# Mutational analysis of a minibinder against a bacterial pseudouridine synthase domain

A surface that mixes lysines with small nonpolar patches poses an awkward chemical problem: a binder must cover the hydrophobic groups without stripping water from charges it cannot pair. The site considered here, on a bacterial protein containing a pseudouridine synthase RsuA/RluA-like domain, is of this kind, and much of it lies in loops. All structures and binding changes below come from computational modelling of predicted interfaces, and none has been measured.

Target sequence: MGDGFLYKIRNIPVVYEDDWLLVVNKPAGLLSIPTPRNERYTLTAVLNGELKDKKIAYRLHPCHRLDRETSGLVIYAKGKAMQKKTMELFKEKKIKKSYIAFVHGSLTHAESEINYPLEKRPALTKYRVIEYRKEFSIVEIMPLTGRTNQIRLHFKYIGHPLVGETKYAFRRDFKLKAKRVCLHAKTIDFIHPVTKKPVHLDIDLPQDLELFLAQHK

Starting minibinder, 71 residues: VARRAMARLSPEDRRNLRNFAALVRGQGMSSDELYAELRRAATEPEDRAELRHIAAFKRLSVDELIEVLRQ

Predicted complex (target, then binder):
Amino acid sequence: MGDGFLYKIRNIPVVYEDDWLLVVNKPAGLLSIPTPRNERYTLTAVLNGELKDKKIAYRLHPCHRLDRETSGLVIYAKGKAMQKKTMELFKEKKIKKSYIAFVHGSLTHAESEINYPLEKRPALTKYRVIEYRKEFSIVEIMPLTGRTNQIRLHFKYIGHPLVGETKYAFRRDFKLKAKRVCLHAKTIDFIHPVTKKPVHLDIDLPQDLELFLAQHK
Amino acid sequence: VARRAMARLSPEDRRNLRNFAALVRGQGMSSDELYAELRRAATEPEDRAELRHIAAFKRLSVDELIEVLRQ
């Protein structure tokens, strides 16, 4: 796991905390594995279960979500008012997020946008290729809308599905495999709505993605 | 009035609580409407617990916090 975390809650790194917000680095697949006693099945349930076990009365409220198989930054609010405001900042595009993904093949354009509507709603995803590898591209992705599975669907649409994709991988001719969708919520930038200070978080790629890169040129 | 509670707060805490009150109030809610909403929230166990959390970090009671946020 990357450095720069403060502590862990039930093996989930906490990367930022103040009186108002808690930001964690979600591991991929957290929610699908049977585990010893005292673990929950969702990220939110796991975090709040710890608060309940410690007799802490307030609850953490998610401000957005990642797919089960996506790793990386997730923002929680320490109260409903803060949750509401943070969700408004997402809607107003005042919170900037970037992802790193591995996508099959070589993208024709090293920097472009994908604006194909999803479920008849506008959707916009910007990307920039960081590096071309033999069978895949390492891509920095900035979604400008937040449709369900947007990044995965947009890259399928342009013929370059994410490495490790099973749900949206229509073509079966890609030979490169991974144990999960190679998608990581890497950075987040915003102005804290209470303290008015800039917040910039940038976490490392998780170990499984780093091992994948070491194994595949 | 919340003068005594305010005196216990650091300048940074006062600023943050003022910003939080503005955040909760938004554009269309008056100070009196905010106060009424906070008093209503304080009667609900889960909402009161959230207010107690904020109050505890600022070494205030919930009643004191509500008065400070009203300012």
């Amino acid at each position: 796991m990357g450095d720069g975390f403060l502590y862990k809650i039930r093996n989930i790194p906490v990367v930022y905390e103040d009186d108002w917000l808690l930001v964690v680095n979600k591991p991929a697949g957290l929610l699908s594995i049977p585990t010893p006693r005292n673990e929950r099945y969702t990220l939110t349930a796991v975090l709040n279960g710890e608060l309940k076990d410690k007799k802490i009365a307030y609850r953490l409220h998610p401000c957005h979500r990642l797919d089960r198989e996506t790793s990386g930054l997730v923002i929680y609010a320490k109260g409903k008012a803060m949750q509401k405001k943070t969700m408004e900042l997402f809607k107003e595009k005042k919170i900037k997020k970037s992802y790193i993904a591995f996508v099959h093949g070589s993208l024709t354009h090293a920097e472009s946008e994908i604006n194909y509507p999803l479920e008849k709603r506008p959707a916009l995803t910007k990307y920039r290729v960081i590096e071309y590898r033999k069978e895949f591209s390492i891509v920095e992705i900035m979604p400008l809308t937040g449709r369900t599975n947007q990044i995965r669907l947009h890259f399928k649409y342009i013929g370059h599905p994410l490495v490790g994709e099973t749900k949206y991988a229509f073509r079966r001719d890609f030979k490169l495999k991974a144990k999960r969708v190679c998608l990581h919520a890497k950075t987040i930038d915003f102005i804290h709505p209470v303290t008015k200070k800039p917040v910039h978080l940038d976490i490392d790629l998780p170990q499984d993605l780093e091992l994948f890169l070491a194994q595949h040129k | 009035v919340a003068r005594r509670a305010m005196a216990r707060l650091s300048p940074e805490d006062r600023r943050n609580l003022r910003n939080f009150a503005a955040l909760v109030r938004g554009q269309g809610m008056s100070s009196d409407e905010l106060y009424a909403e906070l008093r209503r929230a304080a009667t609900e166990p889960e909402d009161r617990a959230e207010l107690r959390h904020i109050a505890a970090f600022k070494r205030l009671s919930v009643d004191e916090l509500i008065e400070v946020l009203r300012q």

The binder engages mainly through two helices. On helix 2, N16 and N19 meet the target loop around V194, F20 rests against target W20, A81 and V194, and E12 pairs with target K197. On helix 4, E50 hydrogen-bonds to target H61 and the K80 backbone, while H53, I54 and K58 meet target Y58, W20 and D19, respectively. Each candidate derives from, and is compared with, the best design so far, called the parent.

## 1. N16F

Introduce N16F and the predicted result is a steep decline in binding. In the parent, this helix 2 asparagine lies against target V194 and T195, whereas the phenylalanine candidate cannot be placed reliably on the target. A ring might seem a good partner for valine, but there may be too little room for one beside this loop.

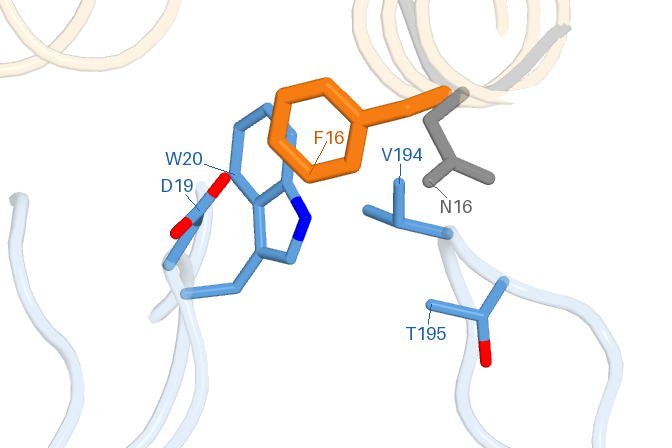
N16F laid onto the parent's pose, with the old side chain in gray, the new one in orange and target D19, W20, V194 and T195 in blue. Here and below, any dashes link polar atoms that lie close in one sampled model; a bond that most other predictions lack is treated as absent in the text.

## 2. N16Y

With N16Y in place, binding is expected to fall far below that of the parent. The packing against target V194 and T195 again gives way to an uncertain pose. Adding a hydroxyl does not rescue the ring, which suggests that the difficulty is bulk or shape more than lost polarity.

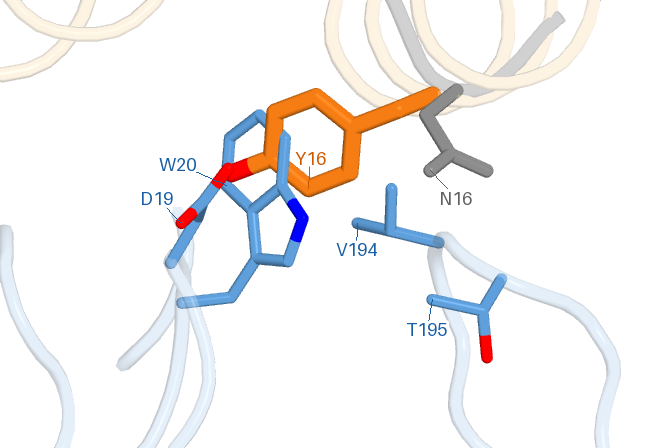
N16Y overlaid on the parent's pose, near target D19, W20, V194 and T195.

## 3. N16D+L23A+V24I

N16D+L23A+V24I, compared with the parent, is predicted to reduce affinity. All three positions lie on helix 2. D16 keeps the contacts with target V194 and T195, A23 retains target K85 but loses P193, and I24 settles against target A81, which valine only grazed. Placing a charge beside a nonpolar patch could be costly, although this candidate cannot separate the three effects.

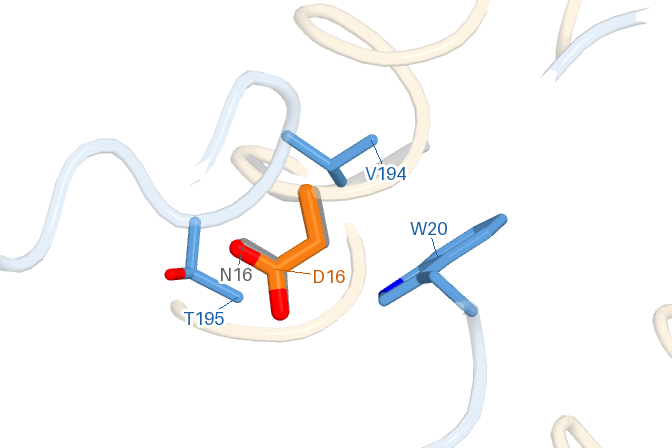
N16D beside target W20, V194 and T195.

## 4. L23A

The L23A candidate is expected to bind about as well as the parent. Leucine reaches target K85 and P193, and alanine only K85, so the proline contact appears dispensable. The preceding decline therefore probably involves N16D, V24I or an interaction among the mutations. The starting design remains the parent.

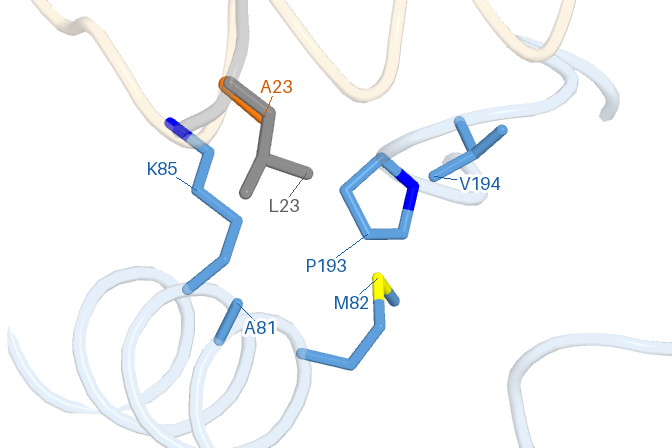
L23A with target A81, M82, K85, P193 and V194.

## 5. N16T+F20M+E50N

Combine N16T+F20M+E50N and modelled binding drops sharply. No dependable complex emerges. The mutations alter the packing of binder N16 and F20 around target V194, along with the helix 4 glutamate that bonds to target H61 and the K80 backbone. A shorter, neutral asparagine may fail to reach those partners, but any of the three changes could be responsible.

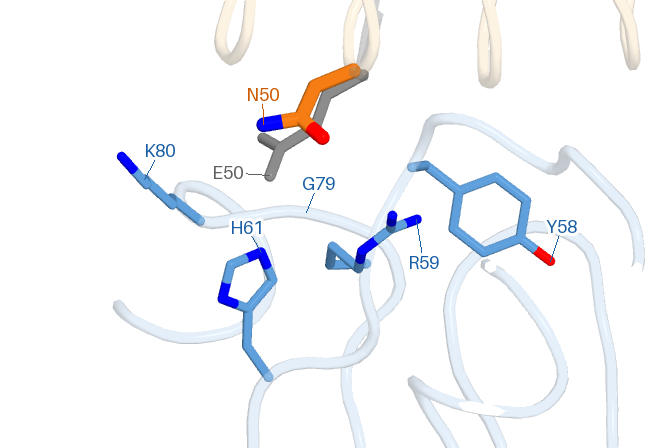
E50N superimposed on the parent's pose, with target Y58, R59, H61, G79 and K80.

## 6. A49G+R52I+H53N

Once A49G+R52I+H53N is introduced, binding is expected to increase relative to the parent. In the loop before helix 4, G49 gives up alanine's contact with target A57. On the helix, position 52 has no persistent target contact before or after, and N53 lies against target Y58 as histidine did.

The new interactions arise on helix 2, where binder Q27 now hydrogen-bonds to the backbone of target A81 and packs against target K84. The binder may have settled slightly differently, though no single mutation can be credited. This candidate becomes the parent, carrying all three forward.

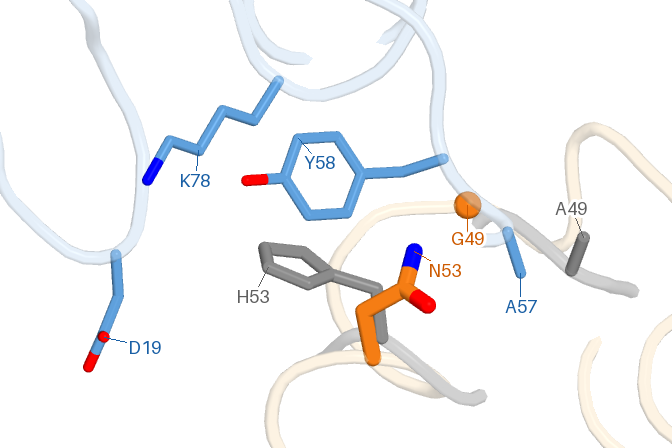
H53N and A49G with target D19, A57, Y58 and K78.

## 7. D47W+E50K+N53Y

D47W+E50K+N53Y is predicted to reduce affinity greatly against the new parent. Beforehand, loop residue D47 grazes target A57, E50 lightly touches the target stretch from K78 to M82, and N53 meets target Y58. Afterwards, the binder has no well-defined placement. Repulsion between the new lysine and target K78 and K80 is plausible, but two added aromatic side chains confound that reading.

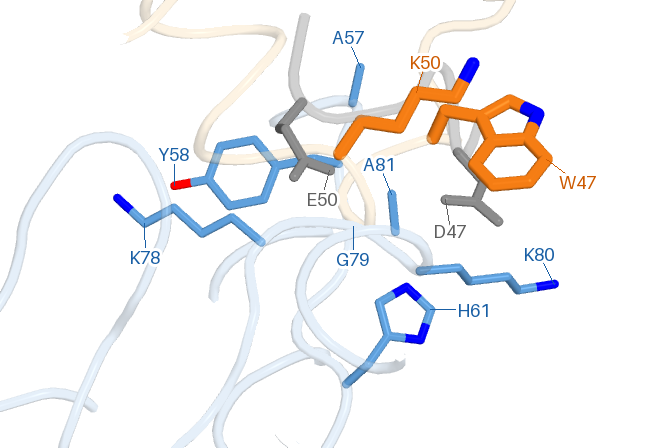
E50K and D47W laid onto the parent's pose, near target A57, H61, K78 and K80.

## 8. F57Y

The F57Y candidate is computed to bind much more weakly than the parent. On helix 4, phenylalanine only brushes target D19, and tyrosine finds no lasting partner. Binder E50 gains hydrogen bonds to the backbone of target A81 and M82, while binder Q27 loses its hold on target A81 and K84. The exchange may be unfavorable, although the local contacts do not explain how a hydroxyl causes it.

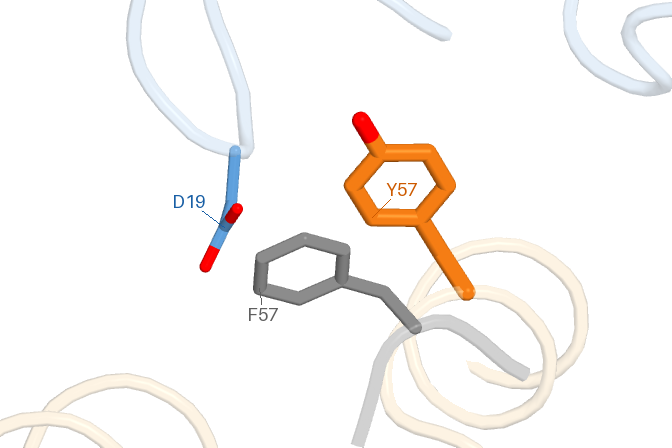
F57Y and target D19.

## 9. L51R

Introduce L51R and a large loss of binding is predicted. This helix 4 leucine has no sustained target contact in the parent, yet arginine leaves the complex poorly defined. The leucine may support the binder's own packing, or a long cation may be unwelcome near this lysine-rich surface.

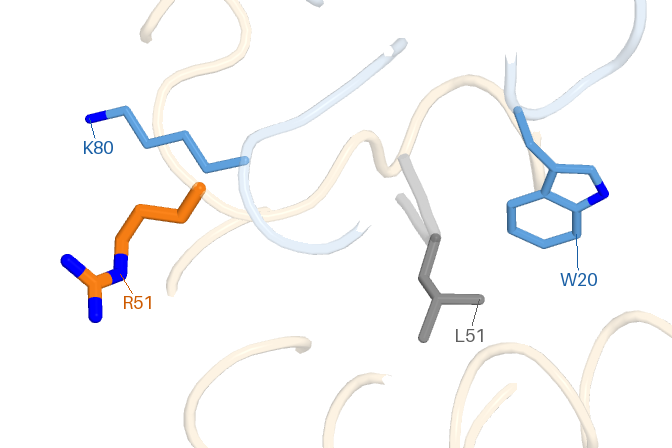
L51R overlaid on the parent's pose, with target W20 and K80.

## 10. R48M

With R48M, binding is expected to decrease markedly relative to the parent. Neither side chain at this loop position holds a contact with the target, but binder Q27 again loses target A81 and K84. An indirect effect on how the binder sits is a reasonable inference, though the contacts reveal no mechanism.

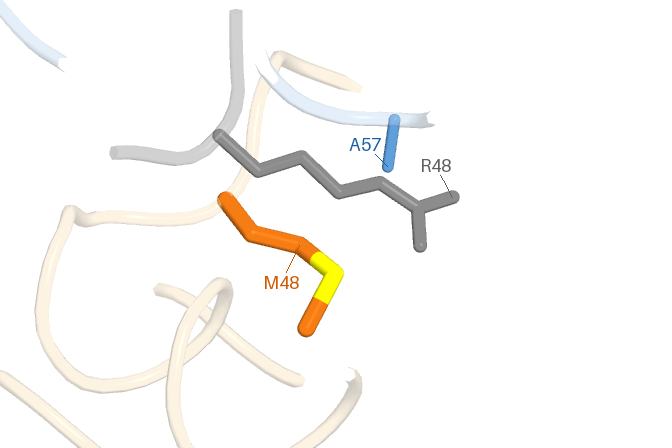
R48M and target A57.

## 11. E12A+L23Y+N53E

E12A+L23Y+N53E, compared with the parent, is predicted to cut affinity severely. The candidate adopts no trustworthy pose. Alanine cannot form the salt bridge from binder E12 to target K197, tyrosine adds bulk where L23 met target K85, and glutamate brings charge where N53 met target Y58. Each is a possible liability, and their shares are unknown.

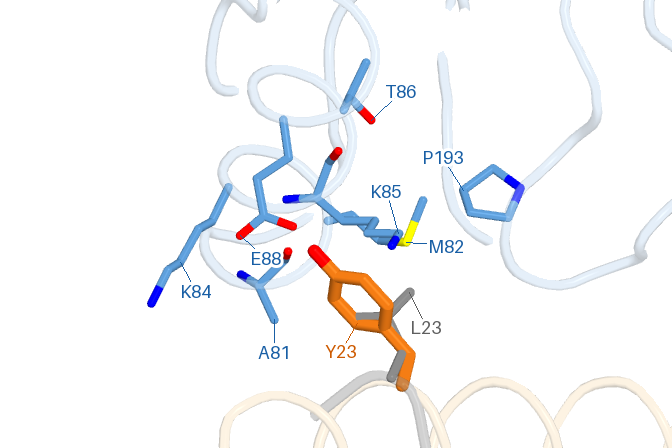
L23Y superimposed on the parent's pose, among target A81, K84, K85, E88 and P193.

## 12. N53M

The N53M candidate is expected to show far weaker binding than the parent. Asparagine packs against target Y58, but with methionine the binder's position becomes uncertain. Although methionine often pairs well with aromatic rings, both histidine and asparagine are accommodated here, suggesting a preference for a compact polar group.

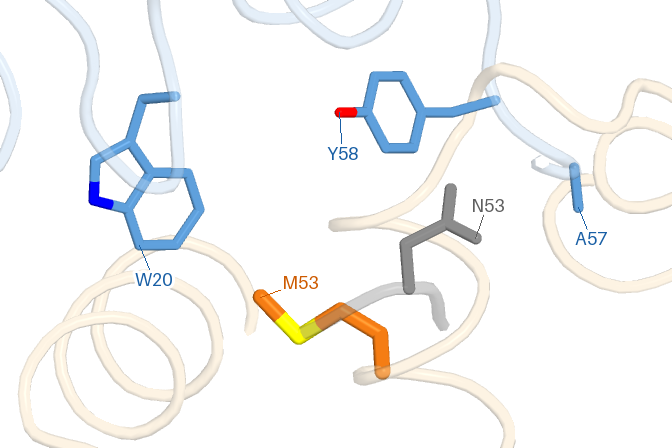
N53M laid onto the parent's pose, beside target W20, A57 and Y58.

## 13. Q27Y

Make the Q27Y mutation and computed binding falls steeply. The parent's helix 2 glutamine bonds to the backbone of target A81 and lies along target K84, whereas tyrosine yields no reliable complex. A rigid ring probably cannot put its hydroxyl where the flexible glutamine puts its amide.

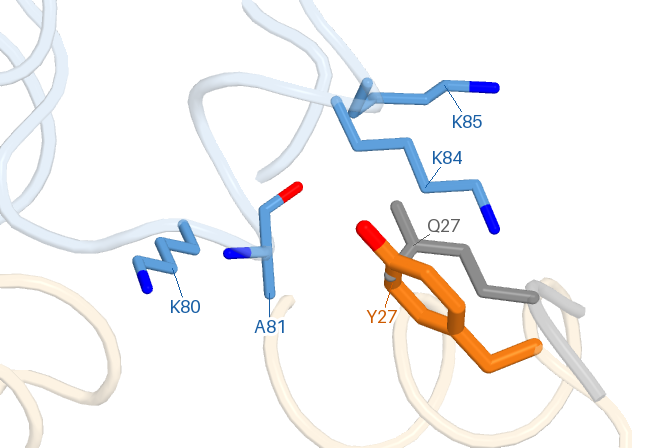
Q27Y overlaid on the parent's pose, with target K80, A81, K84 and K85.

## 14. F20A

Once F20A is made, binding is expected to lie far below that of the parent. Binder F20 spans target W20, M82 and V194, nonpolar residues from three separate stretches of the chain. With alanine, no convincing pose remains. A methyl group presumably cannot fill this space, which points to the ring as a hydrophobic anchor.

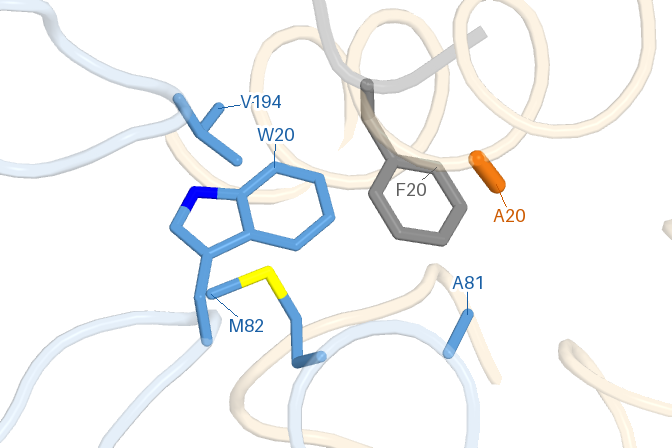
F20A superimposed on the parent's pose, facing target W20, A81, M82 and V194.

## 15. N16Q+D47Y+R48I

N16Q+D47Y+R48I is predicted to lower affinity greatly relative to the parent. Binder N16 fits against target W20, V194 and T195 in the parent, while D47 skims target A57 and R48 has no regular partner. The candidate's contacts cannot be assigned with confidence. Crowding at position 16 and disturbance of the binder loop would both agree with earlier single mutations, but neither is isolated here.

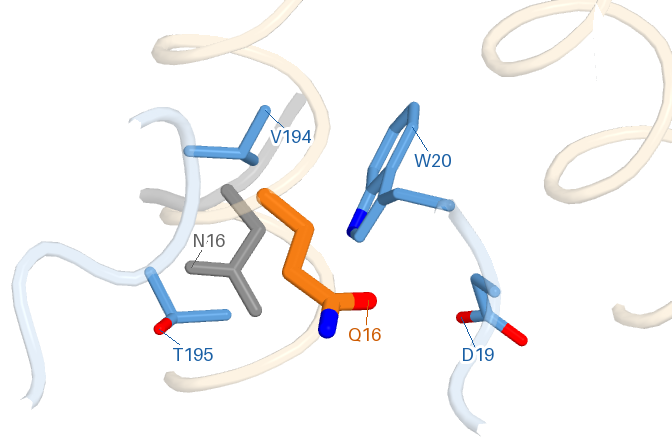
N16Q laid onto the parent's pose, near target D19, W20, V194 and T195.

## 16. F20I+R48G+I54V

The F20I+R48G+I54V candidate is modelled as binding much more weakly than the parent. Its placement is unresolved. Binder F20 and I54 both pack against target W20 in the parent, with I54 also meeting target D19, so shrinking both may uncover the tryptophan. Glycine at position 48 could also loosen the binder loop.

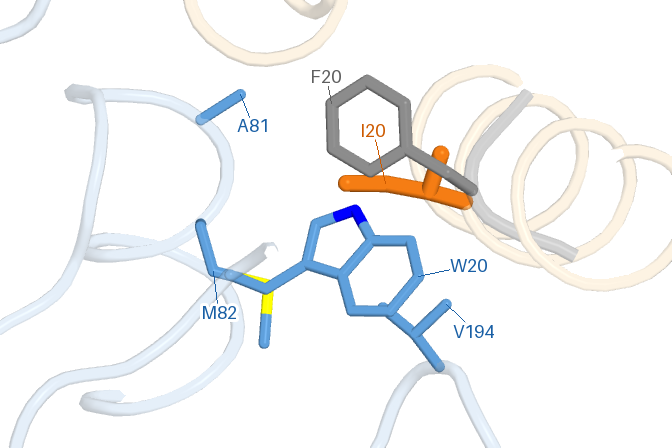
F20I with target W20, A81, M82 and V194.

## 17. L17I

Introduce L17I and the prediction is an improvement in binding. Leucine at this helix 2 position has no stable target contact, while isoleucine just reaches target W20. Larger changes occur in the binder loop, where E46 and D47 now pack against target R59 and D47 hydrogen-bonds to target H61. The salt bridge from binder K58 to target D19 is lost.

Moving the side chain's branch closer to the backbone may adjust helix packing enough to bring the acidic loop against the target. L17I is retained.

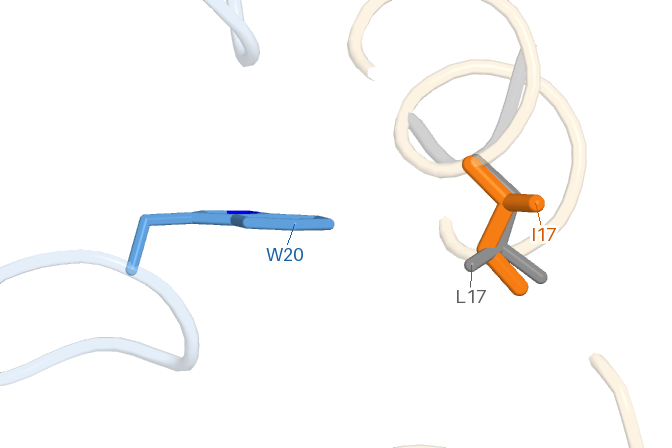
L17I and target W20.

## The resulting design and the preferences of the site

The best design overall is L17I+A49G+R52I+H53N. It is predicted to bind far better than the starting design, and its interface is modelled with confidence.

Final sequence: VARRAMARLSPEDRRNIRNFAALVRGQGMSSDELYAELRRAATEPEDRGELINIAAFKRLSVDELIEVLRQ

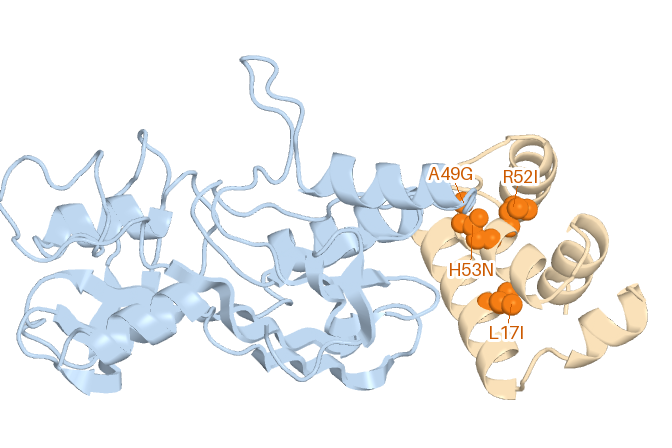
The final complex, with the target in pale blue, the binder in pale orange and the side chains that differ from the start as orange spheres.

The predictions favor a hydrophobic center around target W20. Binder F20 supplies a large ring that also meets target A81, M82 and V194, supported by aliphatic L51 and I54, with isoleucine preferred to leucine at position 17. Around this center they favor neutral amides on the binder: N16 against target V194 and T195, N19 and Q27 bonded to the target backbone at V194 and A81, respectively, and N53 against target Y58.

Acidic binder residues complement the basic surroundings. E12 pairs with target K197, E46 with target R59, D47 bonds to target H61, and E50 bonds to the backbone of target A81 and M82. These roles, like those of N19 and I54, rest on modelled contacts and are not isolated by single mutations. Binder position 23 tolerates alanine, and the salt bridge from binder K58 appears expendable.

The predictions disfavor aromatic rings at binder positions 16 and 27, truncation of F20, methionine at 53 and arginine at 51. They also argue against treating residues with little target contact as free to change, since F57Y and R48M each lose the Q27 interactions and sharply weaken predicted binding.